Our target is a bacterial DUF3037 domain-containing protein. The site centers on a helix near the end of its sequence, together with neighboring strands and loops.

The target sequence: MHTYDYAIVRLVPRVERGEFINAGVIVSCKTAGYLRAKVAFDESRFAALAPKADPHDLRAALLSIPAICEGGEAAGPLRHLSSRERFDWLVAPRSSSLQVSPVHTGRCTDLSLALDKLFDRMVAVSA

The starting binder, a 122-residue nanobody: QVQLVESGGGMVQPGGSLRLSCAASGFTFSDYIMSWVRRAPGKGPEWVSTILGITRKAYYADSVKGRFTISRDNAKNTLYLQMNSLKPEDTALYYCARESEAFGPPGDGSHWGQGTQVTVSS

In silico complex, binder last:
């Protein structure tokens, strides 16, 4: 049994308006040394919310999150931080177009399953 | 009213196969994560398999990997468990479970059917 923390990743094209779409999930469990994320950039929902915005840099920032979670060279400037320190960095409050929800807590027996369940419920959309 | 009705259980010899079905009604089946849970005589519930709603990825307990296959037909509101290479230790009452909307331990806020008996013996 694991107690884990999670946050929902949000795309916020116009920070001043506070409108967002869910675009990922980050799961951390310090005692298991677990830090992973799943993300998805839905082009059509982004374009509907922000028709004048160029998604290029935001998409790249979103897609970097799973690599930061994995650590090592893929984490770039954060590669020397512990997994918990990388989680804390990822979930820190920001006034940027890439934000997160408040951190929530859950319990599970399989952390990767918990990540996939959260993604399926909170982020995935039907094709 | 949420309803889950399991069927397809029975008696088989070791090495045999069975296919369980679960008919779901009273909710939007395709939106929910679905699981199979079993209860062997004198034991508590044991998680067997889970299939996600939208992404449809499937997960298995180590004791059944390679032998069991979970699937769903969202058009028919039906969950399946194909059980191959059955062993005496697979003998149990098998339940179809709808996962709670809030994440938590299995059985916590979940809806369960009445179960279908699977008996594996010579």
């Amino acid at each position: 049994m694991h107690t884990y923390d999670y946050a929902i990743v949000r795309l916020v094209p116009r920070v001043e308006r506070g409108e967002f779409i869910n675009a990922g999930v980050i799961v951390s469990c310090k005692t298991a040394g677990y830090l992973r994320a799943k993300v998805a950039f839905d082009e059509s929902r982004f374009a509907a919310l922000a028709p004048k915005a160029d998604p290029h840099d935001l998409r790249a920032a979103l897609l970097s999150i799973p690599a930061i979670c994995e650590g090592g060279e893929a984490a770039g400037p954060l590669r020397h931080l512990s997994s918990r320190e990388r989680f804390d960095w990822l979930v820190a409050p920001r006034s940027s177009s890439l934000q997160v929800s408040p951190v929530h807590t859950g319990r599970c027996t399989d952390l990767s399953l918990a990540l996939d369940k959260l993604f399926d419920r909170m982020v995935a959309v039907s094709a | 009213q949420v309803q889950l009705v399991e069927s397809g259980g029975g008696m088989v010899q070791p090495g045999g196969s069975l296919r369980l079905s679960c008919a779901a009604s009273g909710f939007t089946f395709s939106d929910y994560i679905m699981s199979w849970v079993r209860r062997a005589p004198g034991k508590g519930p044991e998680w067997v398999s889970t299939i996600l709603g939208i992404t449809r990825k499937a997960y298995y307990a180590d004791s059944v990997k390679g032998r069991f296959t979970i699937s769903r037909d969202n058009a028919k509101n039906t969950l399946y468990l194909q059980m191959n290479s059955l062993k005496p230790e697979d003998t149990a009452l098998y339940y179809c479970a709808r996962e709670s909307e809030a994440f938590g331990p299995p059985g916590d806020g979940s809806h369960w059917g009445q179960g279908t008996q699977v008996t594996v013996s010579s």

Every structure here is computed, and every verdict on binding comes from those models rather than from measurement. Numbering runs sequentially along each chain, with no antibody scheme.

At the start, the binder's CDR2 lies against target Leu113, Asp116, Lys117 and Asp120, while CDR1 and CDR3 both reach target Lys117 and Arg121. Each design is made from, and compared with, the best so far, which we call the incumbent.

Suppose we are thinking of ordering L52Y/F103E: should it bind better or worse than the start? Far worse, by prediction. Binder Leu52 in CDR2 rests against target Asp116, Lys117 and Asp120, and binder Phe103 in CDR3 against target Leu118. With both replaced, the nanobody has no reliable placement, and this design alone cannot tell us which mutation is responsible.

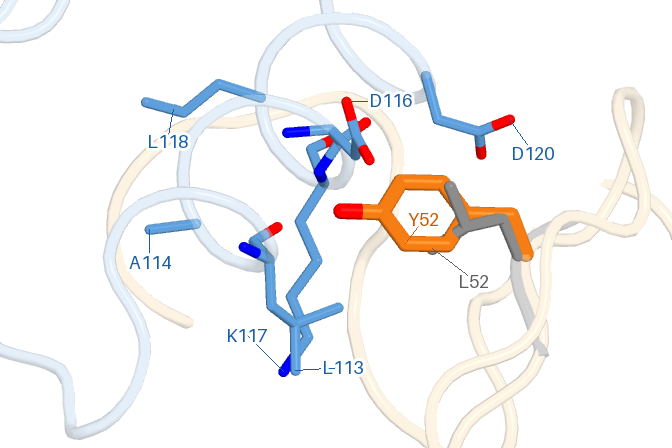
L52Y is laid onto the earlier pose, with the old side chain in gray, the new in orange, and target residues including Asp116, Lys117 and Asp120 in blue. Dashes in these pictures mark polar contacts in a single prediction; only those that persist from model to model count as bonds in the text.

How would you tag F103E alone: better, worse or tie? Better in the model, and it becomes the incumbent. The contact with target Leu118 goes and the glutamate finds no steady partner, so the contacts do not explain the gain. We can, however, now trace the previous loss to L52Y, whose ring may be too bulky against the helix.

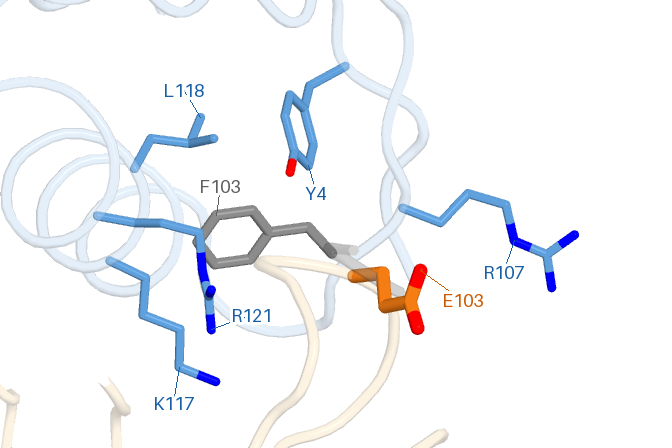
F103E is shown with target Tyr4, Arg107 and Leu118.

What is your call on I54Q: keep, cut or indifferent? Cut; predicted binding worsens. Binder Ile54 in CDR2 makes a backbone hydrogen bond to target Asp120 and leans on target Ala124. The glutamine design cannot be placed with confidence, perhaps because a polar amide suits that small nonpolar patch poorly.

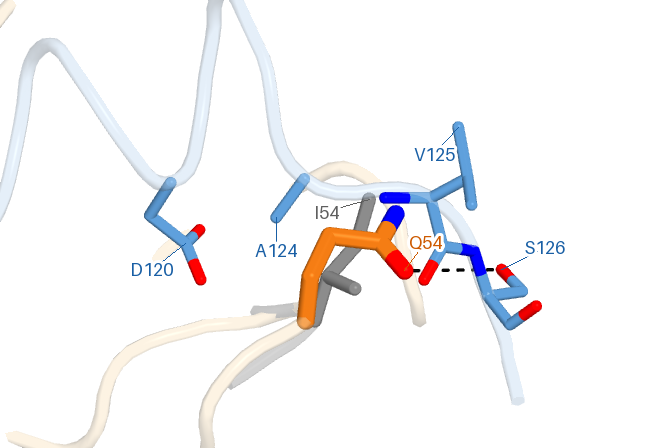
I54Q is shown with target Asp120, Ala124 and Val125.

What does I33Y/G53Y do to binding? It greatly weakens predicted binding. Binder Ile33 in CDR1 lies against target Lys117, and the backbone of binder Gly53 hydrogen-bonds to target Asp120. With two tyrosines, no dependable pose emerges. Crowding is plausible, especially where glycine has no side chain, but neither mutation is tested alone.

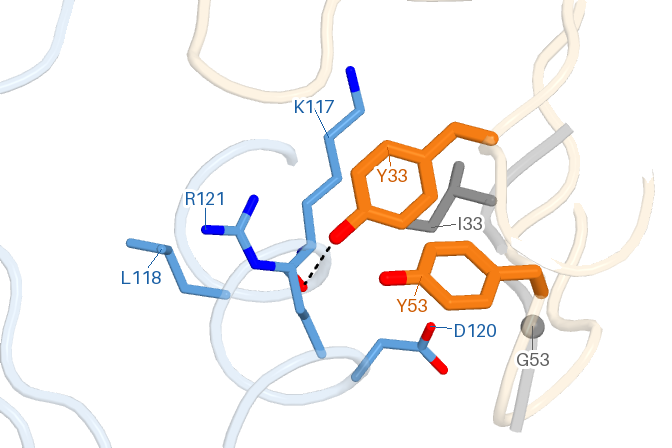
I33Y/G53Y is shown with target Lys117, Asp120 and Arg121.

Would Y59R bind better or worse than the incumbent? Worse; computed binding drops. Binder Tyr59 in CDR2 covers target Leu113 and Asp116 and hydrogen-bonds to the latter. Arginine might seem a natural partner for aspartate, yet it leaves the pose uncertain, suggesting that an aromatic surface matters more here than positive charge.

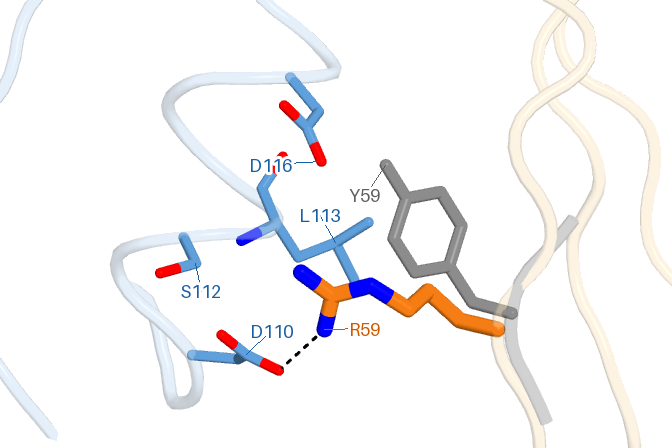
Y59R is shown with target Ser112, Leu113 and Asp116.

Is P105N better, worse or a tie? A predicted tie, so proline stays. Binder Pro105 in CDR3 only grazes target Met1, and asparagine only brushes target Arg107. Trading one marginal contact for another seems to matter little.

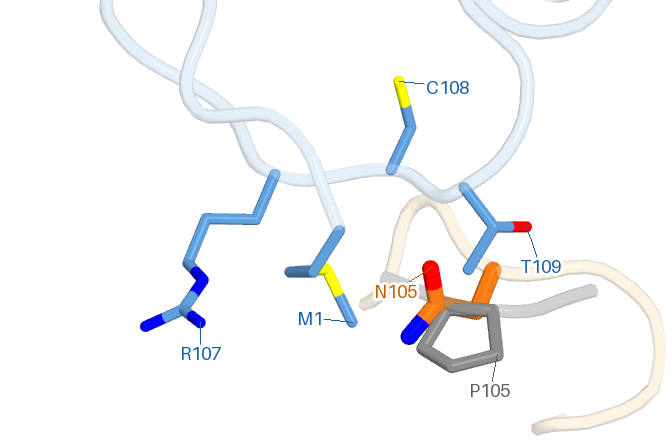
P105N is shown with target Met1 and Arg107.

Do we keep I33E/A102F, cut it or shrug? Cut it; modeled binding worsens sharply. Binder Ile33 touches target Lys117, while binder Ala102 in CDR3 has no steady partner, and the new design has no trustworthy pose. Glutamate could be repelled by nearby target Asp120, or phenylalanine could disturb CDR3; we cannot separate the two.

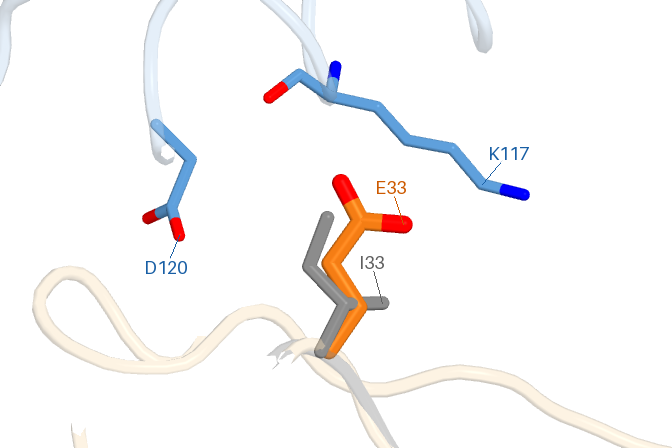
I33E is laid onto the earlier pose beside target Lys117 and Asp120.

What happens to binding with L52I/P106R? It is predicted to weaken greatly. Binder Leu52 fits against target Asp116, Lys117 and Asp120, while binder Pro106 in CDR3 skims target Thr109, Leu113 and Lys117. No convincing arrangement survives. Isoleucine branches closer to the backbone and may fit badly, while arginine frees the loop and brings positive charge near a lysine. Either could contribute.

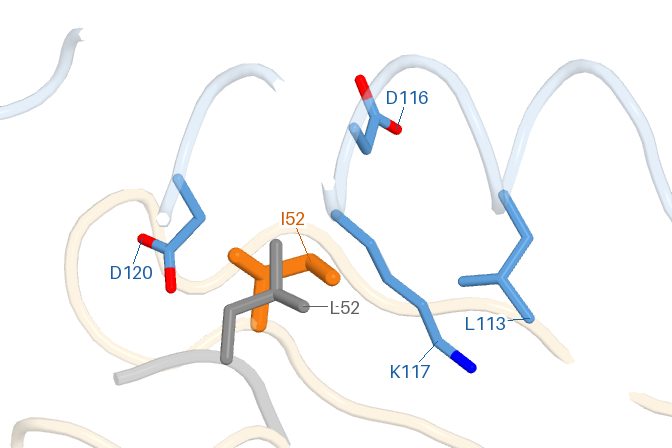
L52I is shown with target Asp116, Lys117 and Asp120.

If we order E99W, should we expect better or worse binding? Far worse, the model says. Binder Glu99 in CDR3 forms a salt bridge with target Lys117. Tryptophan removes the charge and adds bulk, either of which could explain why the nanobody no longer settles into a clear position.

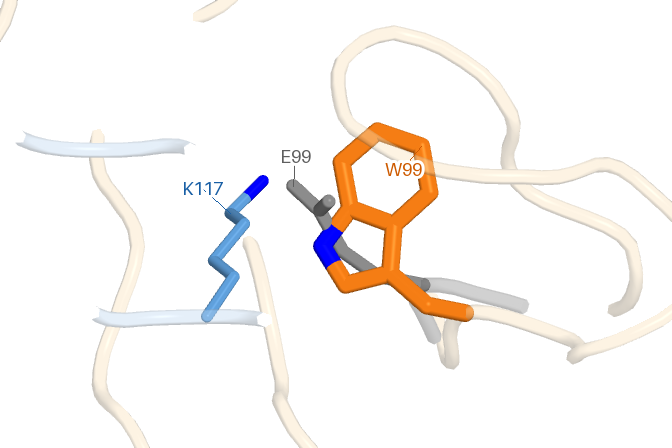
E99W is shown with target Lys117.

Which tag fits Y32F/A102S: better, worse or tie? Tie, as computed, and neither mutation is carried forward. Binder position 32 in CDR1 makes no steady target contact with either ring. Binder Ser102 just reaches target Arg121, where alanine has no steady contact, and binder Glu103 now meets target Tyr4, without evident benefit.

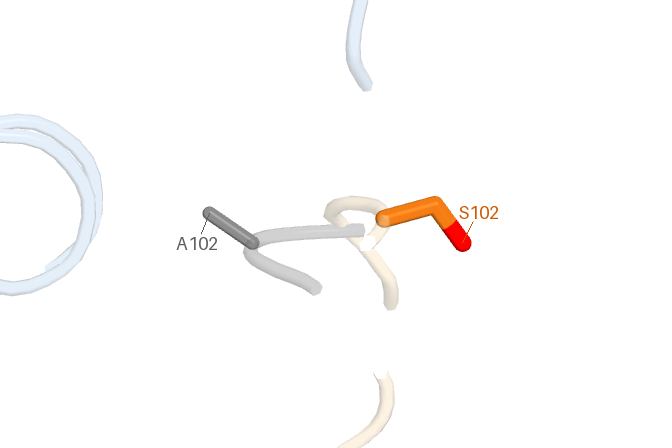
A102S is shown with the old binder laid onto the new pose and no target residue close enough to draw.

Keep, cut or indifferent on I33F/S100D? Keep; predicted binding improves, giving a new incumbent. Binder Phe33 retains isoleucine's contact with target Lys117 and extends to target Asp120. In CDR3, Asp100 loses serine's backbone hydrogen bond to target Arg121. Binder Thr55 and Lys57 also gain packing against target Asp120 and Asp116, respectively. A closer fit along the helix may explain the gain, though neither mutation can claim it alone.

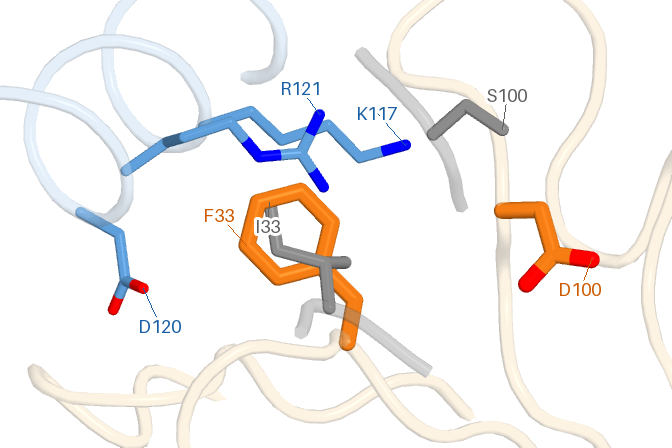
I33F/S100D is shown with target Lys117, Asp120 and Arg121.

How does G53A/Y59W affect binding? It greatly strengthens modeled binding, and both mutations join the incumbent. Binder Ala53 keeps glycine's backbone hydrogen bond to target Asp120. Binder Trp59 preserves tyrosine's contacts with target Leu113 and Asp116, hydrogen bond included, and adds target Ser112. The broader ring plausibly covers more helix while its NH serves as a donor, but alanine may also help by steadying CDR2.

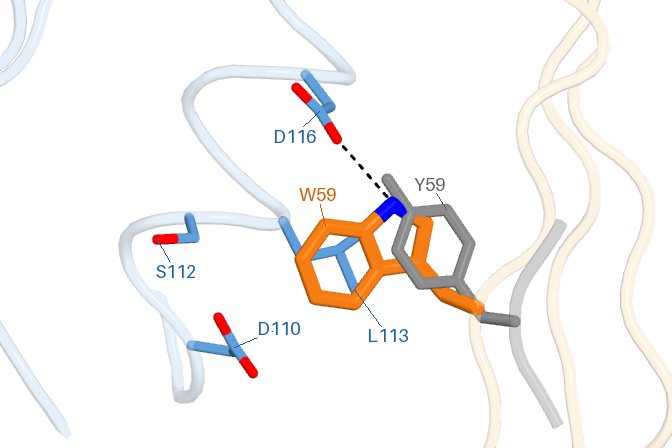
Y59W is shown with target Ser112, Leu113 and Asp116.

Would K57Y be a better or worse binder to order? Far worse; expected binding drops steeply. Binder Lys57 in CDR2 lies against target Asp116 and forms a salt bridge with it, despite the like charge of target Lys38 nearby. Tyrosine keeps only the packing. The salt bridge appears to be worth much more than relief from that repulsion.

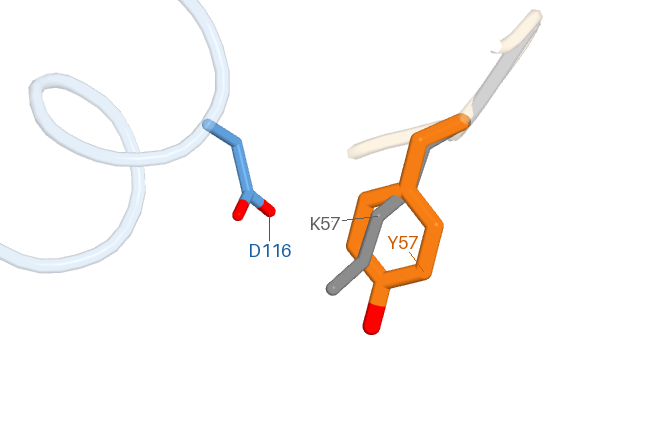
K57Y is shown with target Asp116.

Better, worse or tie for F33Y/I54T? Worse, by prediction. Binder Tyr33 keeps the ring's contacts with target Lys117 and Asp120 and adds a hydrogen bond to that lysine's backbone, while binder Pro106 settles against target Leu113. Binder Thr54 retains the backbone bond to target Asp120 and contact with target Ala124 and Val125, but loses isoleucine's packing against the aspartate. This echoes I54Q, though the tyrosine may share the blame.

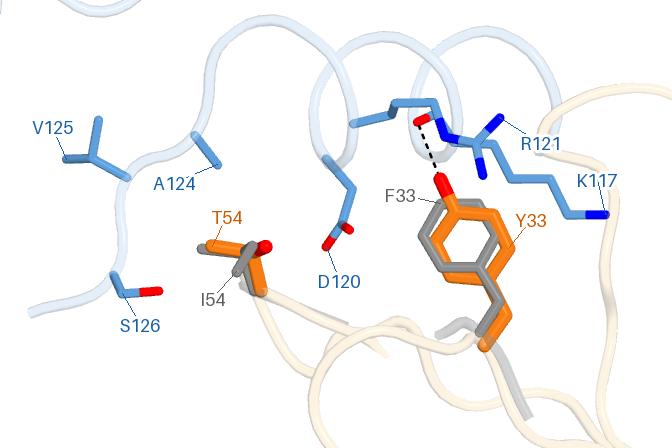
F33Y/I54T is shown with target Lys117, Asp120, Ala124 and Val125.

What call would you make on F33Q? Keep; computed binding improves, and this design takes over as incumbent. Where phenylalanine simply rests on target Lys117 and Asp120, binder Gln33 lies along the lysine and hydrogen-bonds to both its backbone and the aspartate. A flexible, neutral amide seems well matched to these polar groups. Elsewhere, binder framework residue Trp47 meets target Leu113, and binder Asp100 and Glu103 gain backbone hydrogen bonds to target Arg121 and Tyr4, respectively. Binder Thr55 and Lys57 give up their added packing, and the latter is no longer close to target Lys38.

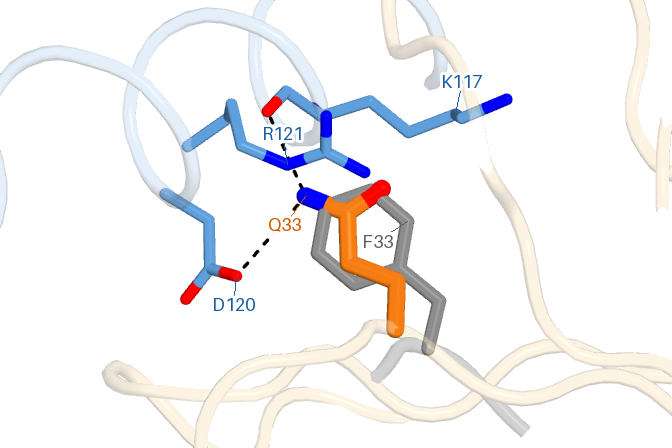
F33Q is shown with target Lys117, Asp120 and Arg121.

What does L52S do to binding? It severely weakens predicted binding, so leucine stays. Binder Leu52 spans target Asp116, Lys117 and Asp120, whereas the serine design finds no credible pose. Serine is probably too small and polar to fill that space. Since the larger tyrosine also fares badly, the position seems to need a particular size and shape.

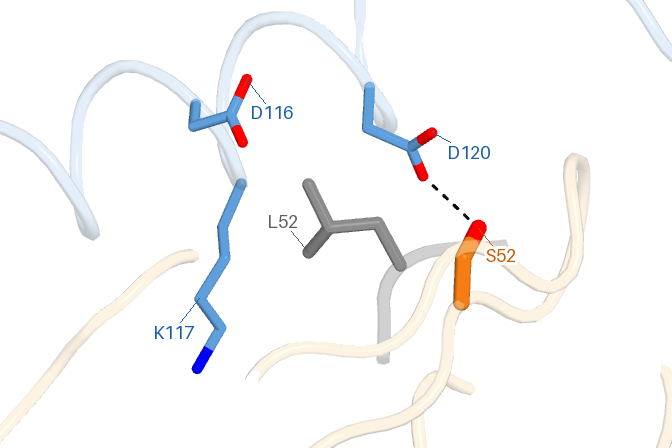
L52S is shown with target Asp116, Lys117 and Asp120.

The best design overall carries I33Q/G53A/Y59W/S100D/F103E. It is predicted to bind far better than the start, with a confidently modeled interface.

Its sequence: QVQLVESGGGMVQPGGSLRLSCAASGFTFSDYQMSWVRRAPGKGPEWVSTILAITRKAWYADSVKGRFTISRDNAKNTLYLQMNSLKPEDTALYYCAREDEAEGPPGDGSHWGQGTQVTVSS

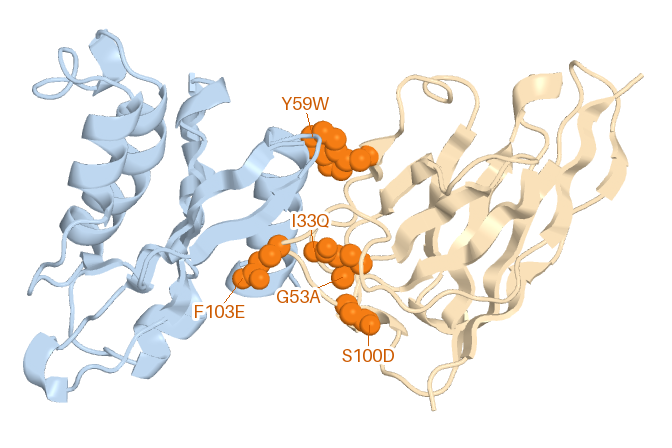
The whole final complex shows the target in pale blue, the binder in pale orange, and the side chains that differ from the start as orange spheres.

So what does this target want from a binder? The predictions favor a CDR2 fitted closely to the helix: leucine at 52, a small residue at 53, nonpolar isoleucine at 54 and an aromatic hydrogen-bond donor at 59, with Ala53 and Trp59 the best pairing tried. The backbone of binder residues 53 to 55 holds target Asp120, aided by a neutral glutamine at 33. Two salt bridges complete the core, binder Lys57 to target Asp116 and binder Glu99 to target Lys117. Glutamate is also favored over phenylalanine at binder position 103, where it reaches target Tyr4, Tyr6 and Arg107 in the final model.

The predictions argue against trading either salt bridge for an aromatic ring, resizing binder Leu52, making position 54 polar or putting arginine at 59. Bulk at 53 and negative charge at 33 are also suspect, although each appears only alongside another mutation.